# Nanobody variants against a Microbacteriaceae NYN domain-containing protein

Target, the NYN domain-containing protein: MMTTLITRKDVTRSGAESLPSTHRKFAAIVDLENVAIFSGEHVSPAHMHVLLNAIGTQVSGMPVRLATGINVLRPYMDLVGLQHWGLTLVETKPDAADDALFEAARDFIICGATDIVVASGDHSFIPLAAHVNLHVISHATHLSKSLRLAATTVTHLPNVRTEFRAAG

Starting nanobody, numbered sequentially along the chain: QVQLVESGGGLVQPGGRLRLSCAASGFTFGIIGMQWYRQSPGTERELVAAILRSSGSTDYGDSVKGRFTISRDNAKTTVYLEMNSLKPEDTATYYCSASNSGRNYWGRGTQVTVSS

The two are predicted to dock like this:
């Protein structure tokens, strides 16, 4: 779930009116490390800026949860802050970010989400497709085939060369 | 369930120092990460500092690196932001945030004013 600012709009409509039936309700989860890794290396901060802006365009207006370990966050701290997404820090261990994002998606679904955008190519998110329309944003080169098959839509991240410019 | 209460804000001269505190209560056992944000009128919220509770590892935004220190007191589940060499541009409402599994919690904020 995004910060409480977005949910307050929904609460203010809580009078005697019923919520519109059949409306799609989007929420998004972002795996920072999965986005950060391109060709086996963490991308430069300049490259990450492009990637996060591309994701931000796709998830504009949605509640968004980003999960990351603190070491992965370190070079991207300011860039992540500019997105104004919910930030969940996780322990440095395998699958910690995936587990936190799965819990965030469950919370979104409980709150009525019909569509979940996932910025990750990891097959661990496949089970979400049993409950919602699953929309995947991923590097084309790292998208698991099974996740692609489970997805309602797939959007590829911009192709940015990690070795192109080392300029700050 | 989890409640965060910030304190320690106030009015200070440029070059001065302040220490903010964020006291967490409730089911704090599962809090993994804690962060400080700030927001000035007419601007968007800025992520200032983050700490992983278990290891004490920290990250800082570029605008505060070298001047601010985030730390924790394990016995009281309290997080501090020690702010040195304060500048007028540090004037903002400072918010504490905590991460617990897939959820985020927010305090109500404390005002810091650095008079020019």

Every structure here was computed, and every effect on binding is a prediction rather than a measurement.

## R103→D

Binder R103, in CDR3, formed a salt bridge with target D107. With R103→D, predicted binding fell sharply. The variant could not be placed reliably, possibly because the new carboxylate repelled D107. The starting design remained the parent.

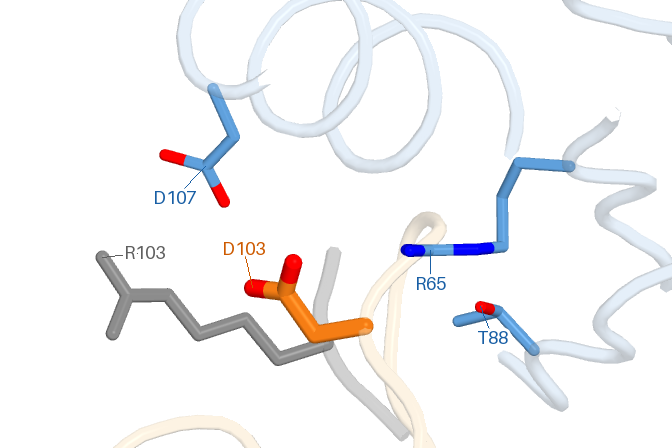
R103→D (old side chain gray, new orange), laid onto the parent's pose near target R65, T88 and D107 (blue). In every panel, a dashed line is a polar contact in that particular model; the description keeps to bonds found in a majority of the models.

## G33→K + A50→M

Binder G33, in CDR1, grazed target L89, while A50, in CDR2, lay at the edge of target I70, M77 and L89. Together the changes greatly weakened predicted binding, and no dependable pose emerged. Two long side chains may have crowded this hydrophobic patch, though neither could be blamed individually.

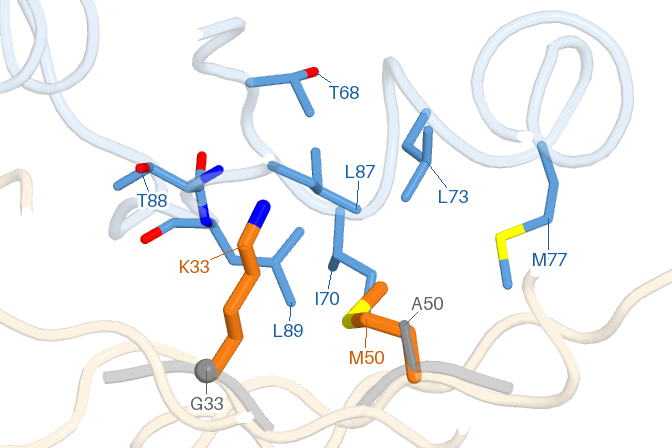
G33→K + A50→M, laid onto the parent's pose near target I70, M77 and L89.

## I51→V

Binder I51, in CDR2, made only marginal contact with target I70 and L89. Bearing I51→V, the nanobody was predicted to bind far less strongly. Its placement became uncertain, and the faint original contacts did not explain such a cost for one methyl group.

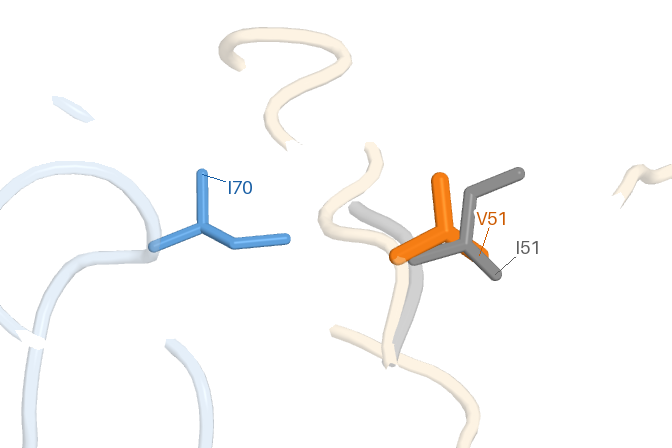
I51→V, laid onto the parent's pose near target I70.

## D59→Y

Binder D59, in CDR2, rested against target I70, R74 and M77, forming both a salt bridge with R74 and a hydrogen bond to its backbone. In the D59→Y variant, the modelled association was much weaker than in the parent, with no trustworthy pose. A bulky, neutral ring probably could not replace a compact carboxylate paired with arginine.

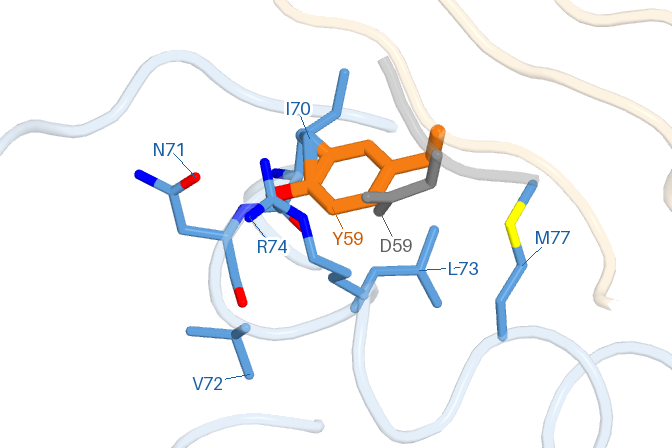
D59→Y beside target I70, R74 and M77.

## A50→L

Binder A50 only brushed target I70, M77 and L89. With A50→L alone, predicted binding dropped steeply, and the model found no convincing arrangement. Leucine matched these neighbours chemically, so its size was the likelier problem.

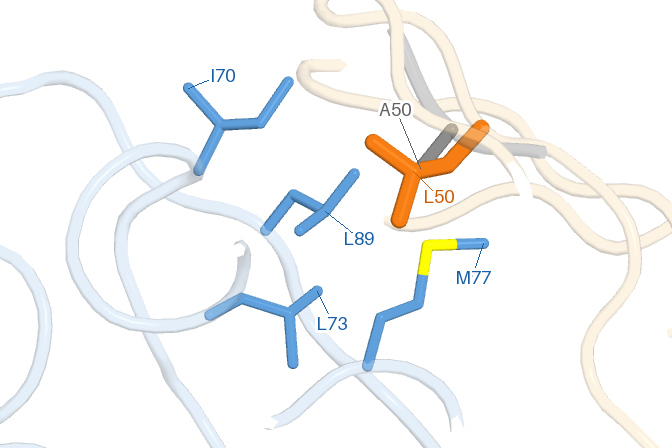
A50→L among target I70, L73, M77 and L89.

## S57→K + S101→R

Binder S57, in CDR2, skimmed target I70 and R74, and S101, in CDR3, skimmed target T88, A100 and E103. The pair strengthened predicted binding and gave a new parent.

K57 lay against target I70, and binder R103 gained packing against target D107. R101 remained only loosely in touch with target A100 and E103. Lysine's methylene chain may have covered I70 better than serine could, but neither change was tested separately.

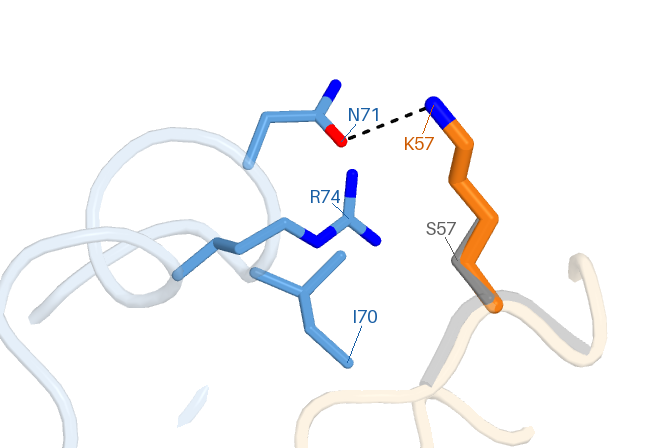
S57→K beside target I70, N71 and R74.

## I51→R

Binder I51 still sat at the fringe of target I70 and L89. Bearing I51→R, the nanobody had a far lower predicted affinity and no reliable pose. Since valine had also fared badly, isoleucine may have been supporting the shape of CDR2 from within.

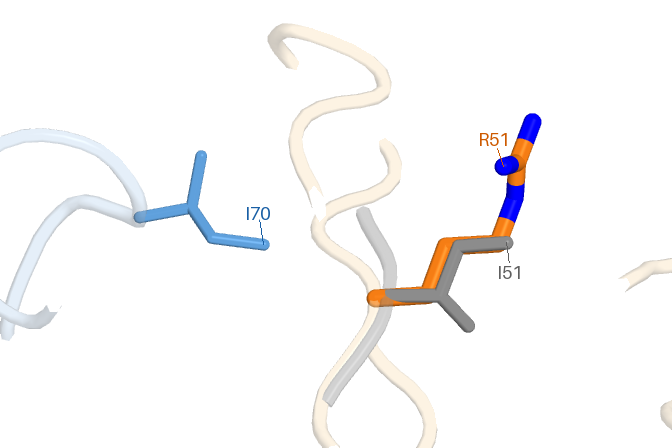
I51→R, laid onto the parent's pose near target I70.

## N104→D

In this parent, binder N104 of CDR3 made only light contact with target R65 and L87. In the N104→D variant, predicted binding was stronger, and it became the parent.

D104 formed a salt bridge with target R65, the likely benefit of adding charge without bulk. In the framework, binder E44 gained a hydrogen bond to target H84, and L47 settled against target G81. The improvement came even though binder R103 lost its salt bridge and packing with target D107, and S99 lost a hydrogen bond to the target L89 backbone.

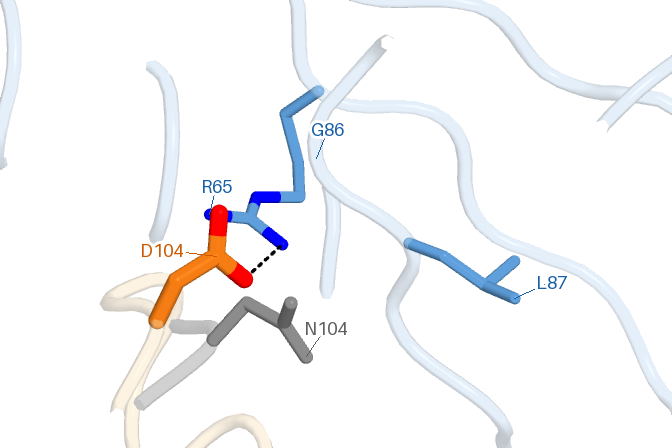
N104→D beside target R65, G86 and L87.

## I51→V + L52→T

In CDR2, binder I51 grazed target I70 and L89, while L52 leaned on I70. With both changes, predicted binding went down a long way.

T52 still met I70, but V51 retained only a faint contact with L89. Binder E44 lost its hydrogen bond to target H84, and D62 its packing against target D78. New hydrogen bonds from the binder backbone, G102 to target D107 and R103 to target R65, did not compensate. I51→V had been costly alone, so threonine's share was unclear.

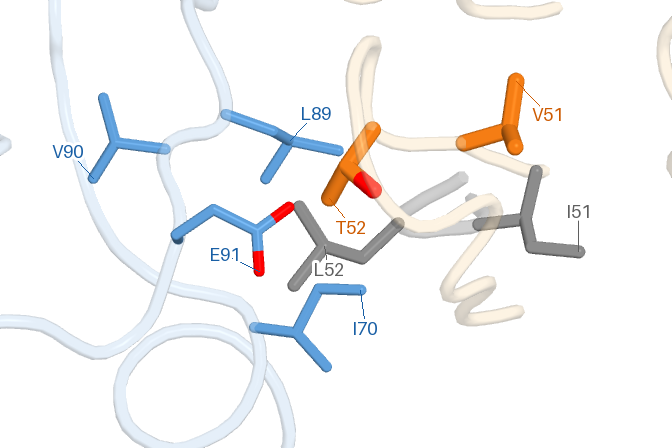
I51→V + L52→T near target I70, L89, V90 and E91.

## D59→W + R103→E

Binder D59 held its salt bridge and hydrogen bond with target R74, whereas R103 now merely brushed target R65. The combination severely weakened computed binding and left the pose unresolved. It echoed two earlier unfavorable changes, an aromatic at 59 and an acid at 103, and either could have been responsible.

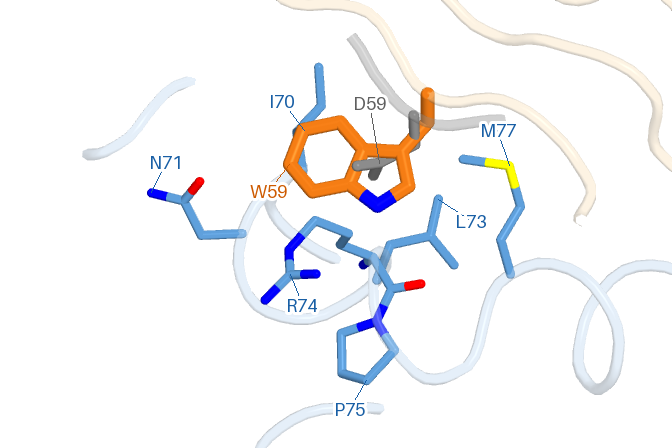
D59→W beside target I70, R74 and M77.

## T28→I

Binder T28, in CDR1, had no consistent contact with the target. Bearing T28→I, the nanobody was predicted to bind much more weakly and could not be positioned with confidence. The contacts offered no explanation.

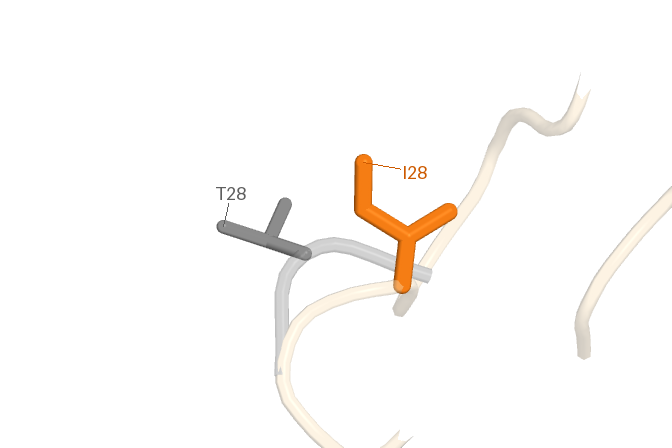
T28→I, with no target residue close enough to be drawn.

## L52→S + S54→N

In CDR2, binder L52 lay against target I70, and S54 hydrogen-bonded to target E91. In this variant, predicted binding was far weaker than in the parent, and no stable placement emerged. Less hydrophobic cover for I70, a disturbed bond to E91, or both may have been the cause.

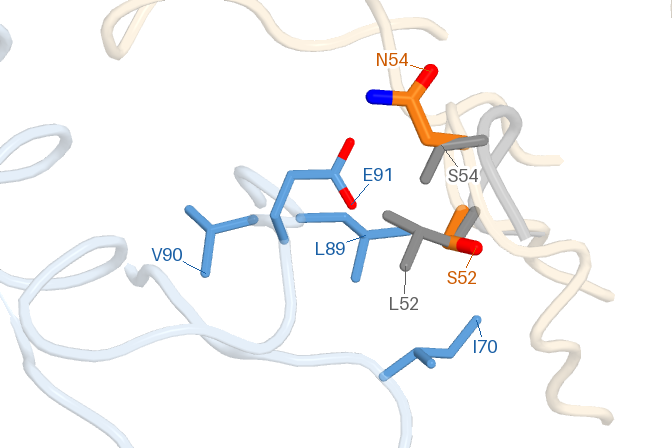
L52→S + S54→N, laid onto the parent's pose near target I70 and E91.

## T58→A

Binder T58, in CDR2, hydrogen-bonded to target R74 through its backbone. With T58→A, predicted binding went up, and the change was carried forward.

A58 kept that bond, which needed no particular side chain, while binder S99 lost a hydrogen bond to the target L87 backbone. Threonine's side chain thus appeared dispensable, but the contacts did not explain the gain.

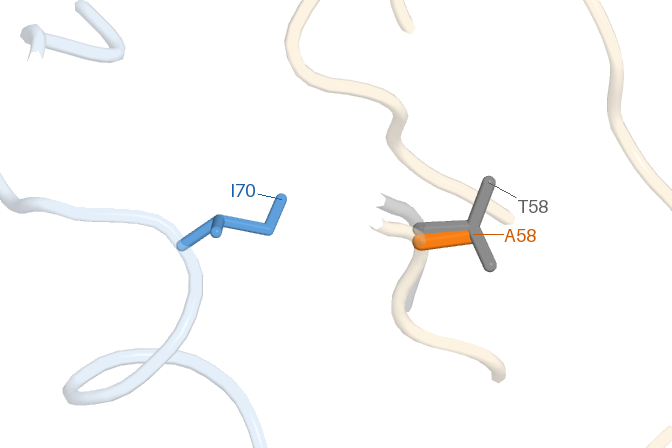
T58→A near target I70.

## D59→Q + D104→N

Binder D59 and D104 formed salt bridges with target R74 and R65, respectively. Replacing both with amides greatly weakened predicted binding.

The pose shifted. Q59 hydrogen-bonded to the target I70 backbone and touched I70, L73, R74 and M77, while N104 only skimmed R65 and its surroundings. Binder Y37 and R45 gained packing against target H84, and Y37 against G81 too, but binder E44 lost its packing with H84, and I32 left target V90 and E91. Losing both charge pairs plausibly let the nanobody slide.

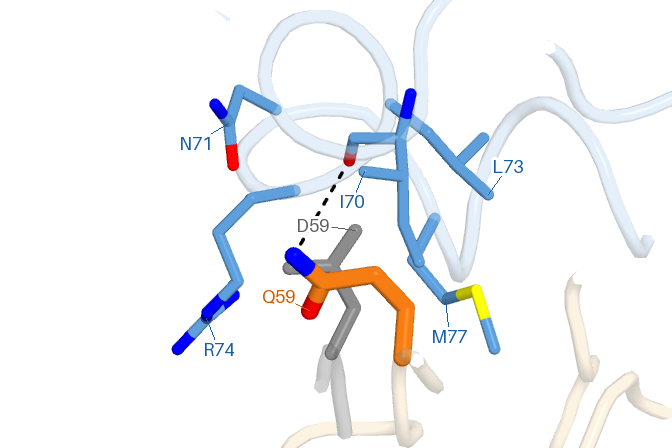
D59→Q beside target I70, L73, R74 and M77.

## D104→Y

Binder D104 was paired with target R65. Bearing D104→Y, the nanobody was expected to bind far less strongly, and its pose was uncertain. Tyrosine removed the charge and added bulk, supporting the inference that R65 favored a small acidic partner.

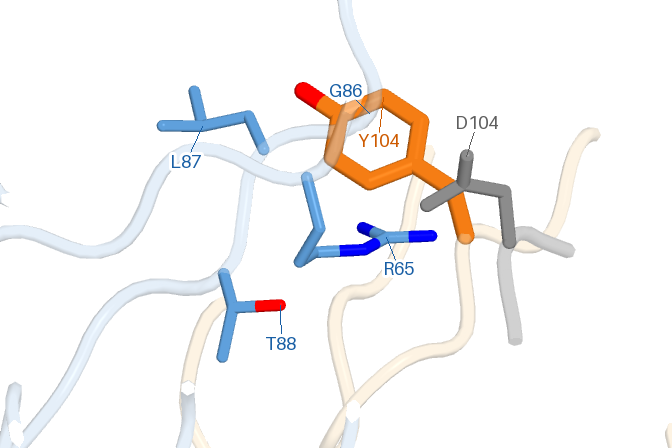
D104→Y, laid onto the parent's pose near target R65, G86, L87 and T88.

## A50→I + D59→N

Binder A50 now nestled against target M77, and D59 retained its salt bridge with target R74. In the double variant, modelled binding was much weaker than in the parent.

I50 reached target I70, L73, M77 and L89. N59 hydrogen-bonded to R74 and the I70 backbone but made no salt bridge. Binder S99 gained hydrogen bonds to target R65 and the L87 backbone, while I32 lost its packing with target E91, and Q35 with target L87. The extra hydrophobic contact evidently could not offset the lost charge, the added bulk, or both.

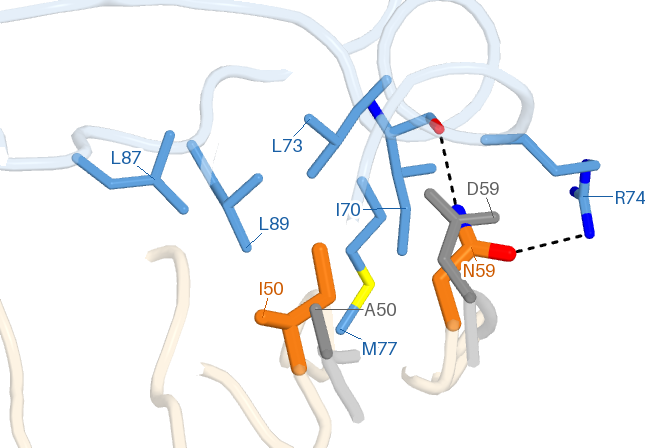
A50→I + D59→N among target I70, L73, R74, M77 and L89.

## S99→T

Binder S99, in CDR3, lay against target T88 and hydrogen-bonded to it. With S99→T, predicted binding went down, though less steeply than in the other losses.

T99 stayed against T88 but hydrogen-bonded to the target L87 backbone instead, and binder A50 lost its packing with target M77. The added methyl may have reoriented the hydroxyl and nudged the interface.

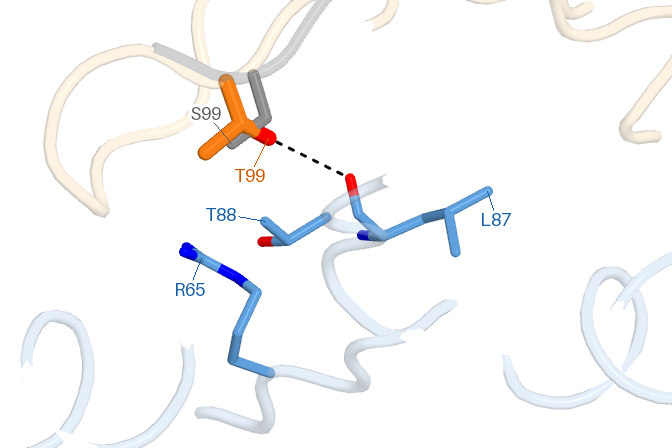
S99→T beside target R65, L87 and T88.

## A50→I + D104→K

Binder A50 rested on target M77, and D104 formed its salt bridge with target R65. These changes sharply weakened predicted binding, leaving no credible pose. Lysine probably repelled R65, although crowding at position 50 could also have contributed.

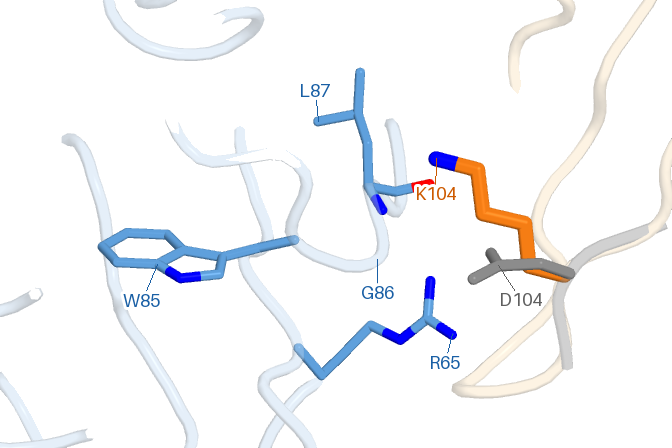
D104→K, laid onto the parent's pose near target R65, W85, G86 and L87.

## The resulting design

The best design carried S57→K + T58→A + S101→R + N104→D. It was predicted to bind far better than the starting nanobody, with a confidently modelled interface.

Final sequence: QVQLVESGGGLVQPGGRLRLSCAASGFTFGIIGMQWYRQSPGTERELVAAILRSSGKADYGDSVKGRFTISRDNAKTTVYLEMNSLKPEDTATYYCSASNRGRDYWGRGTQVTVSS

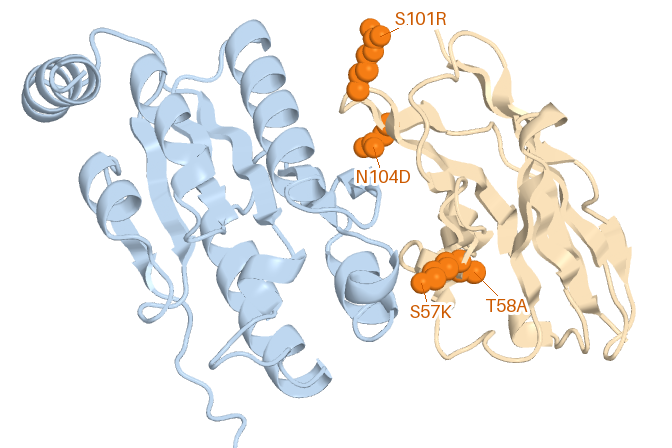
The whole final complex, with the target pale blue, the binder pale orange and the changed side chains as orange spheres.

## What the target wanted

The predictions favored short acidic side chains opposite two target arginines: binder D59 for R74 and D104 for R65. Binder backbone hydrogen bonds reinforced both sites, from A58 and G102 respectively.

Hydrophobic contacts accompanied these pairs. Binder L52 and K57 covered target I70, L47 and A50 met target M77, and I32 lay along target L89, V90 and E91. Small hydroxyl side chains suited the polar partners, with binder S54 bonding to target E91 and S99 to target T88. Framework E44 and R45 met target H84.

The predictions also favored keeping binder I51 and T28, although their contacts did not show why. They argued against enlarging A50, branching position 99, placing an acid at 103 or giving up either aspartate, with the caveat that several of these changes were seen only in pairs.